Target, a YbaB/EbfC DNA-binding family protein from Mycobacterium: MTDDDSADLVGLANLLDRVAGEARSEGGLVEVKVDSRGRVTDVWLDDRVSRVPADQLAEAIAEVCGAAFNDRLDRLAEVISDYDRTHGLANGVLDHLHAAVDRLR

Starting nanobody binder, numbered sequentially along its chain: EVQLVESGGGLVQPGRSLTLSCAASGFTSDILFMGWYRQAPGKQRELVAAIIGPLIFYADSVKGRFTISRDNAKNSIYLQMNSLRPEDTALYYCAATPSGQEDYEYWGQGTQVTVSS

Structure prediction before any mutation:
């Protein structure tokens, strides 16, 4: 048995699950991608990283991971807002879902 | 064959806690949506808590008291219900929708939760 609210959330869940975040360091030596749940799915390191002190490389990787994580959150919020504009979420659900994204920050 | 089996219901006094479990088997694709619904006598079924892709939803009536969680190793979801109230009395159902099959909803048979003095 299906509720109308449940059907709306299933459609949204499909779109949210396809979101990915990404970020690059300013020098282009580090790139990170994360999935919709914030798990790192890809780390790319330019060959020139071998010339970077290990502590500086570690800091750059941590910073880029954080940026990719936040990029994902921005995209999740965009999907929620766009879905509401096209499908009309039930009363209060939009705010509740935005709060859910904010809790991940 | 897809099956959802709920457990953990029972009779408890107000203010006490229960944990509901929902074991899922037979899915051939990732599960996109998993949730707990409840239906009290004479009322419409309502969504209580759900895992919606990367996000978690709670109905206002249970927020702060109930916690949904997932154990991928056991293919199970749980509903931890704290500070139970008489109005939480209902038949609780687990539901799930596989990825790519949004027209299909699978339901368990339900587990009764009764909160009474």

All structures and binding outcomes described here are computed predictions, not measurements.

## Design 1: Pro54Gln

Pro54, in the binder's CDR2, rests against target residues Leu16, Ser36, Arg37 and Leu76. Changing it to glutamine is predicted to be severely damaging. No reliable complex emerges, so the reason is an inference: a flexible polar side chain probably suits the two leucines less than a compact ring does. The starting sequence remains the working design.

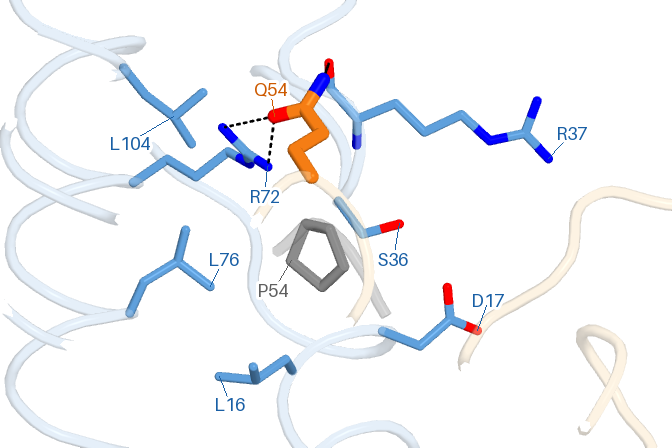
Pro54Gln, with the old side chain in gray, the new one in orange and target residues, including Leu16, Arg37 and Leu76, in blue. Here and below, any dashes link polar atoms that lie close in one sampled model; the description keeps to bonds found in a majority of the models.

## Design 2: Leu55Gln

Glutamine replaces the next CDR2 residue, Leu55, which sits among the target's Leu16, Ile80, Ala100 and Val101. Predicted binding is much weaker, and the mutation is dropped. The binder's placement becomes uncertain, plausibly because these nonpolar side chains offer an amide no hydrogen-bond partner.

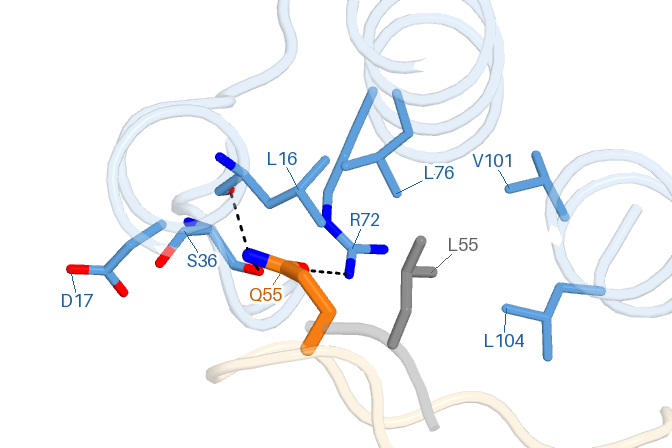
Leu55Gln near target residues Leu16, Leu76, Val101 and Leu104.

## Design 3: Glu102Thr

In CDR3, Glu102 hydrogen-bonds to the target's Asn14. Threonine here is predicted to be tolerated, with no clear gain, so the working design keeps glutamate. Thr102 loses the bond and only grazes target Val10, suggesting that the bond contributes little.

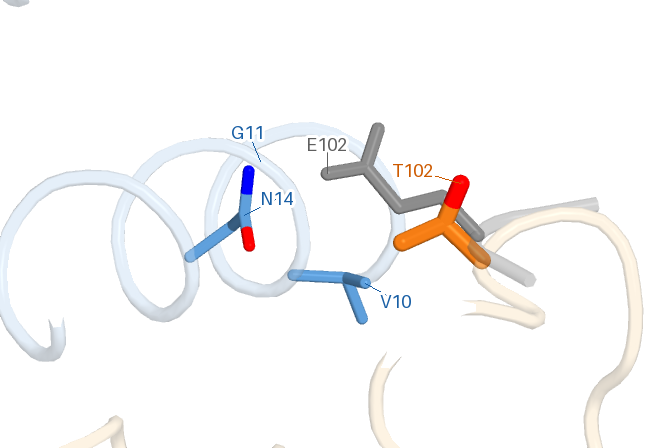
Glu102Thr beside target residues Val10, Gly11 and Asn14.

## Design 4: Tyr58Phe

This mutation removes the hydroxyl from CDR2's Tyr58, a residue that makes a backbone hydrogen bond with target His96. Predicted binding is about the same, and tyrosine stays. Phe58 has only marginal contact with His96, so neither the hydroxyl nor that bond appears essential.

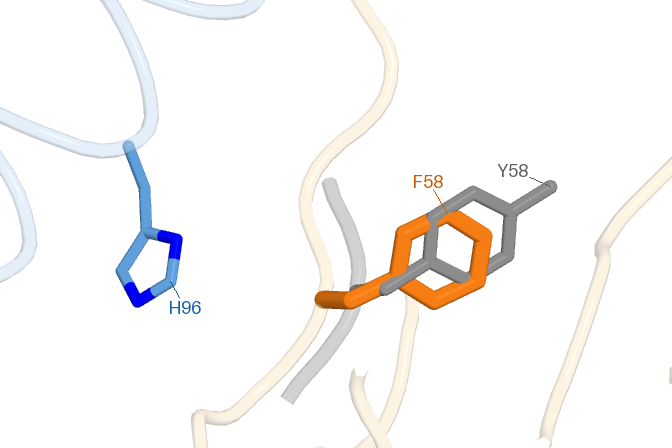
Tyr58Phe next to the target's His96.

## Design 5: Ile52Val

Ile52 of CDR2, which lies against target Leu9 and Ala13, is shortened to valine. The mutation is predicted to be neutral and is not carried forward. Val52 keeps both contacts, and the binder's Phe57 gains one with Leu9. A smaller branched hydrophobic residue seems able to do the same job.

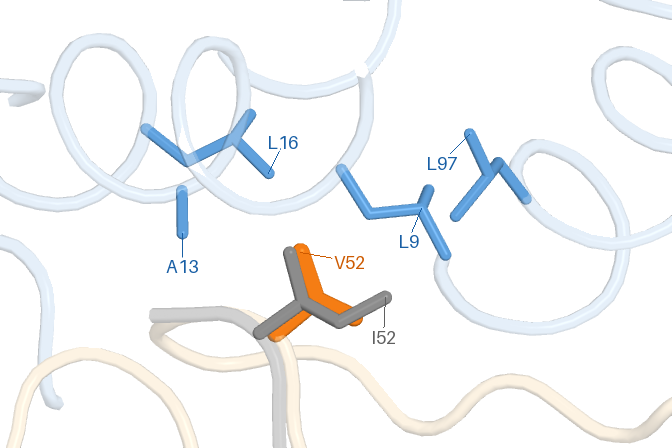
Ile52Val with target residues Leu9, Ala13, Leu16 and Leu97.

## Design 6: Gly53Val

Gly53 in CDR2 forms a backbone hydrogen bond with the target's Arg37. Introducing valine is predicted to impair binding, so glycine is retained. The resulting geometry is too uncertain to read, but a side chain here may crowd the interface or restrict a turn that glycine makes easily.

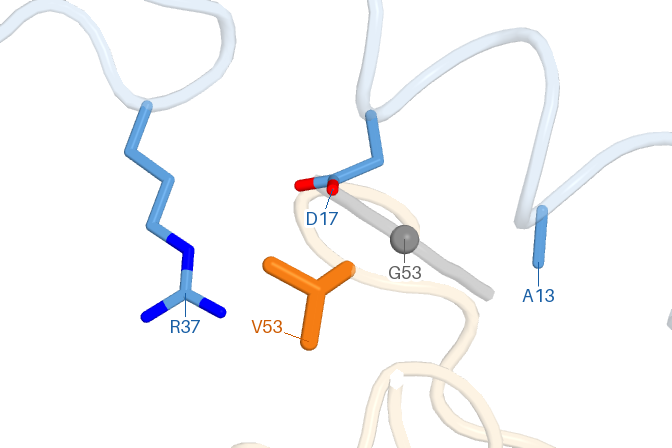
Gly53Val near target residues Ala13, Asp17 and Arg37.

## Design 7: Pro54Trp

Tryptophan takes the place of the binder's Pro54 against target Leu16, Ser36, Arg37 and Leu76. Predicted binding is far weaker, and the working design is unchanged. There is no dependable bound structure. Hydrophobicity alone seems insufficient here, and the large indole may not fit where proline does.

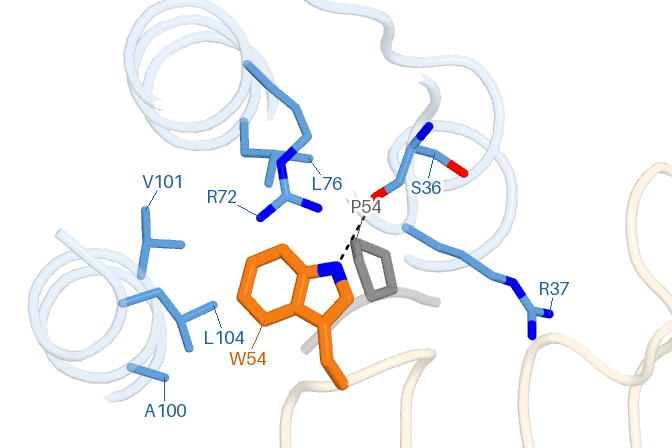
Pro54Trp among target residues including Ser36, Arg37, Leu76 and Val101.

## Design 8: Gly53Glu

Glutamate replaces the binder's Gly53, the backbone hydrogen-bond partner of target Arg37. This is predicted to be damaging and is not kept. Although glutamate could in principle pair with arginine, no trustworthy arrangement supports that. The cost of giving up glycine probably outweighs any attraction.

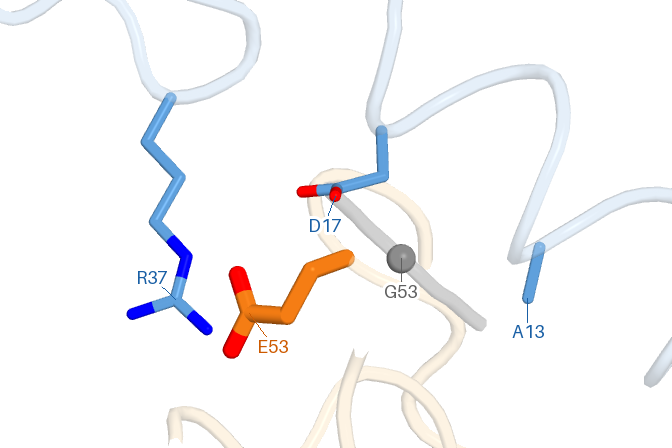
Gly53Glu with the target's Ala13, Asp17 and Arg37.

## Design 9: Pro54Gly

Mutating the binder's Pro54 to glycine removes the ring that meets target Leu16, Ser36, Arg37 and Leu76. The change is predicted to impair binding greatly, and proline stays. The binder cannot be placed with confidence. Since glycine adds no bulk, the likely loss is proline's packing, its hold on the loop's shape, or both.

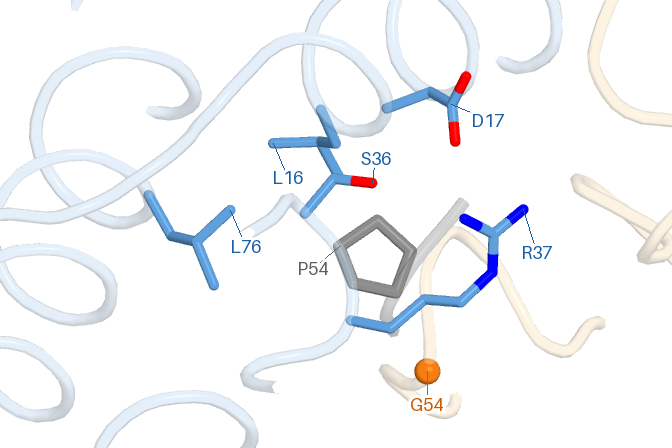
Pro54Gly beside target residues Leu16, Ser36, Arg37 and Leu76.

## Design 10: Phe33Trp

Phe33 in CDR1 covers Leu9 and Val10 on a target helix. Enlarging it to tryptophan makes predicted binding much weaker, so the mutation is set aside. The new contacts cannot be assigned reliably, but the space may be too tight for a double ring.

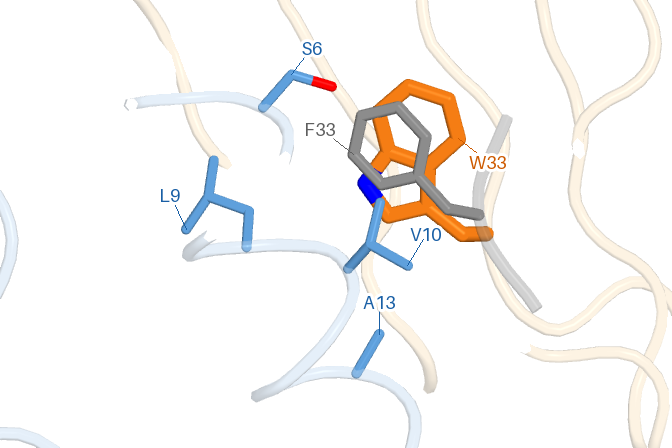
Phe33Trp near target residues Ser6, Leu9, Val10 and Ala13.

## Design 11: Glu102Arg

Arginine reverses the charge of the binder's Glu102, which hydrogen-bonds to target Asn14. Predicted binding is essentially unchanged, and the mutation is not adopted. Like threonine, Arg102 merely brushes target Val10. This side chain probably lies at the edge of the interface, where its charge matters little.

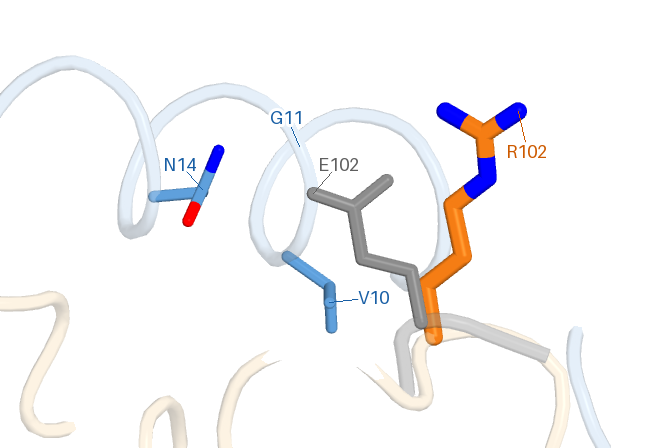
Glu102Arg with target residues Val10, Gly11 and Asn14.

## Design 12: Gly53Leu

The binder's Gly53, with its backbone bond to target Arg37, becomes leucine. Predicted binding is weaker than for the working design, which stands. No well-defined complex results. Leucine branches farther from the backbone than valine does, so branching position is unlikely to explain their shared outcome.

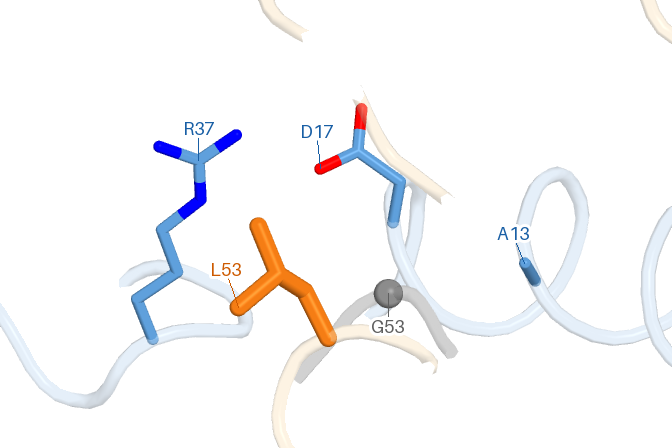
Gly53Leu beside target residues Ala13, Asp17 and Arg37.

## Design 13: Gly53Met

Methionine puts an unbranched side chain at binder position 53, where glycine makes the backbone bond to target Arg37. The mutation is predicted to impair binding and is discarded. The binding mode is again unresolved. Similar results from valine, glutamate, leucine and methionine suggest a need for glycine's small size or backbone freedom.

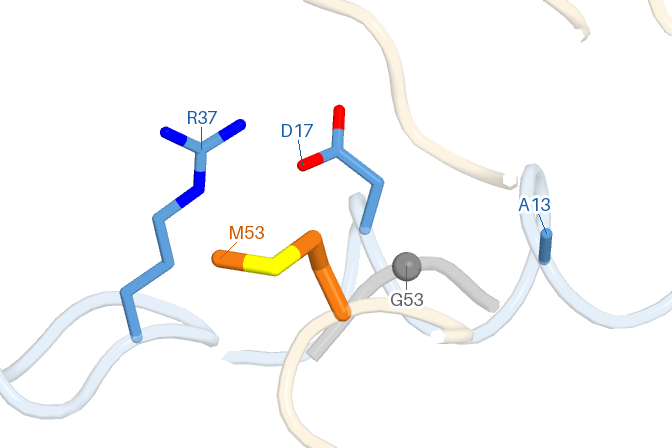
Gly53Met near the target's Ala13, Asp17 and Arg37.

## Design 14: Leu32Pro

Proline replaces CDR1's Leu32, which lies across target Ala13, Asn14 and Asp17. Predicted binding is much stronger, and this becomes the working design.

Pro32 touches the same residues, while the binder's Phe33 now also reaches Ala13. Proline restricts backbone rotation, so it may hold CDR1 in a shape that seats the neighbouring aromatic ring better on the helix. The gain comes despite the binder's Asp30 moving near the like-charged target Asp17.

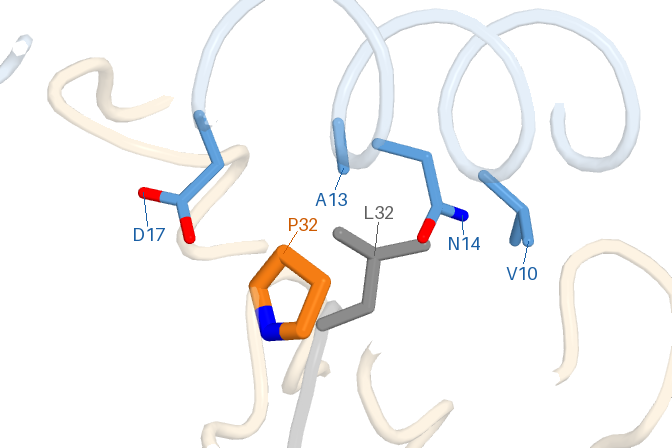
Leu32Pro with target residues Val10, Ala13, Asn14 and Asp17.

## Design 15: Ile56Pro

Ile56 in CDR2 has only glancing contact with target Ala100 and Arg103. Mutating it to proline is predicted to be advantageous, and the change joins Leu32Pro in the working design.

Pro56 itself just skims target His96 and Ala100. Elsewhere in the binder, Ile52 gains packing against target Leu16 and Leu97, and Tyr58 recovers its backbone hydrogen bond with His96, while Asp60 loses a hydrogen bond to that histidine. The benefit is probably indirect, through a loop shape that positions the neighbours better.

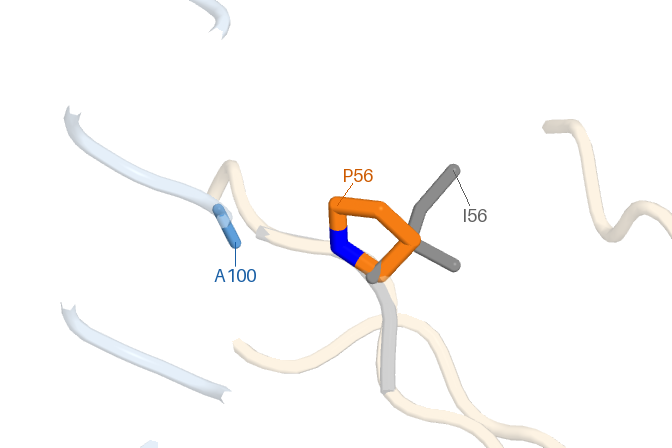
Ile56Pro next to the target's Ala100.

## Design 16: Tyr104Leu

CDR3's Tyr104, which has no consistent contact with the target, becomes leucine. This mutation is predicted to improve binding and is added to the working design.

Leu104 settles against target Val10, and the binder's Gly100 and Gln101 both gain backbone hydrogen bonds with target Asn14. The smaller aliphatic side chain may fit against the valine in a way that lets CDR3 lie closer to the helix.

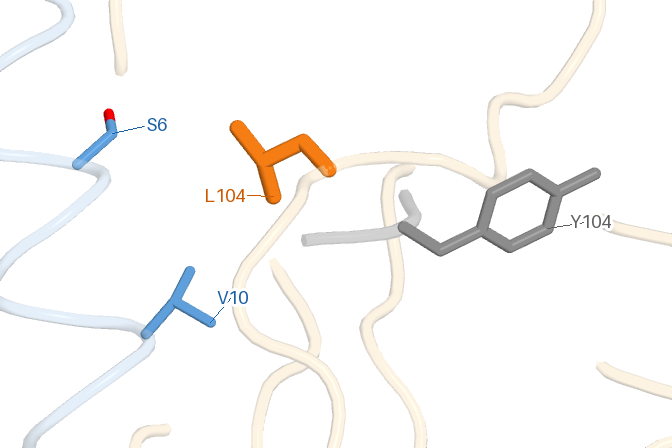
Tyr104Leu near target Ser6 and Val10, with the previous binder superimposed on the new pose.

## Design 17: Phe57Thr

In the working design, CDR2's Phe57 contacts target Met1, Leu9, Val93, His96 and Leu97. Replacing it with threonine is predicted to be highly damaging, so phenylalanine stays.

Thr57 loses Met1 and hardly reaches the others. The binder also loses the backbone bonds of Tyr58 and Gln101, and Leu104's contact with target Val10. New contacts from binder Ile52 to target Leu12 and from binder Pro56 to His96 do not compensate. A small polar residue probably cannot fill the largely hydrophobic space between these target helices.

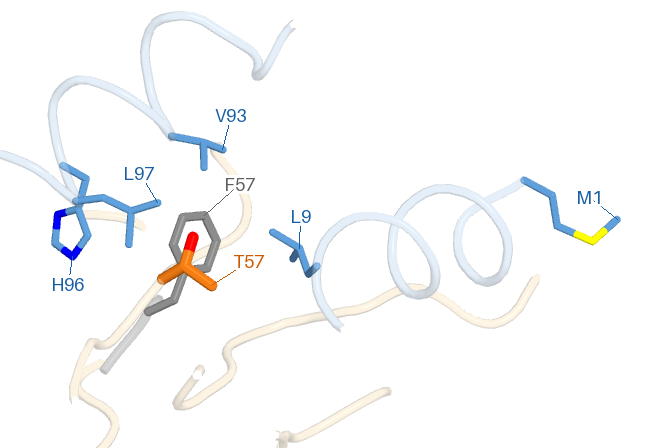
Phe57Thr among target residues Met1, Leu9, Val93, His96 and Leu97.

## Design 18: Pro54Arg

Arginine replaces the binder's Pro54, which still sits against target Leu16, Ser36, Arg37 and Leu76. Predicted binding is far weaker, and the mutation is left out.

Arg54 forms a salt bridge with target Asp17, but of the old partners it keeps only the like-charged Arg37. In the binder, Ile52 loses target Leu16 and Leu97 and Tyr58 loses its backbone bond, while Glu102 gains contact with target Gly11. Repulsion may contribute, but losing proline's fit and rigidity would better explain all the results at this position.

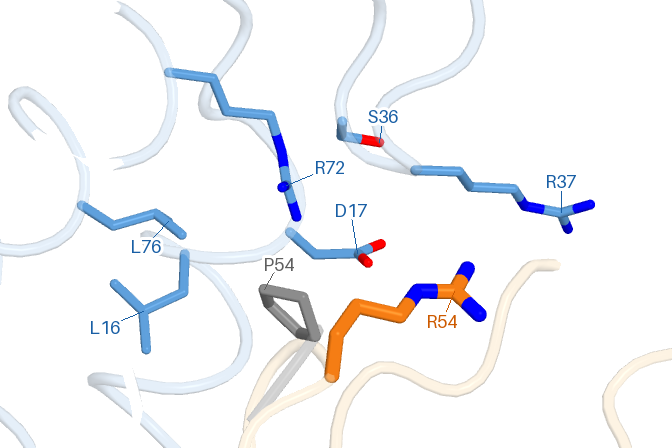
Pro54Arg with target residues including Leu16, Asp17, Arg37 and Leu76.

## What this target wants from a binder

The best design overall carries Leu32Pro, Ile56Pro and Tyr104Leu, and its predicted binding is much stronger than that of the starting nanobody, with a confidently modelled interface.

Final sequence: EVQLVESGGGLVQPGRSLTLSCAASGFTSDIPFMGWYRQAPGKQRELVAAIIGPLPFYADSVKGRFTISRDNAKNSIYLQMNSLRPEDTALYYCAATPSGQEDLEYWGQGTQVTVSS

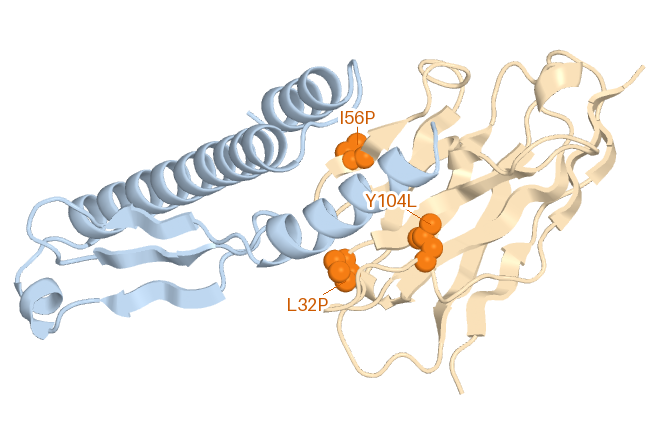
The final complex, with the target in pale blue, the binder in pale orange and the side chains that differ from the start as orange spheres.

The predictions favor closely fitted hydrophobic side chains against the target's helices. On the binder, that means phenylalanine at 33 over target Leu9, Val10 and Ala13, and phenylalanine at 57 spanning target Leu9, Val93 and Leu97. Leucine is favored at binder position 55, by target Ala100 and Val101, and at 104, by target Val10. Binder position 52 accepts isoleucine or valine, at least in the starting background.

Loop shape appears to matter too. The predictions favor proline at binder positions 32, 54 and 56, glycine at 53, and a CDR3 that makes backbone hydrogen bonds with target Asn14. The mutations tried at binder positions 58 and 102 make little difference.

They disfavor adding bulk at binder positions 33 or 53, putting polar residues at 55 or 57, and replacing Pro54, even when the replacement brings a new salt bridge.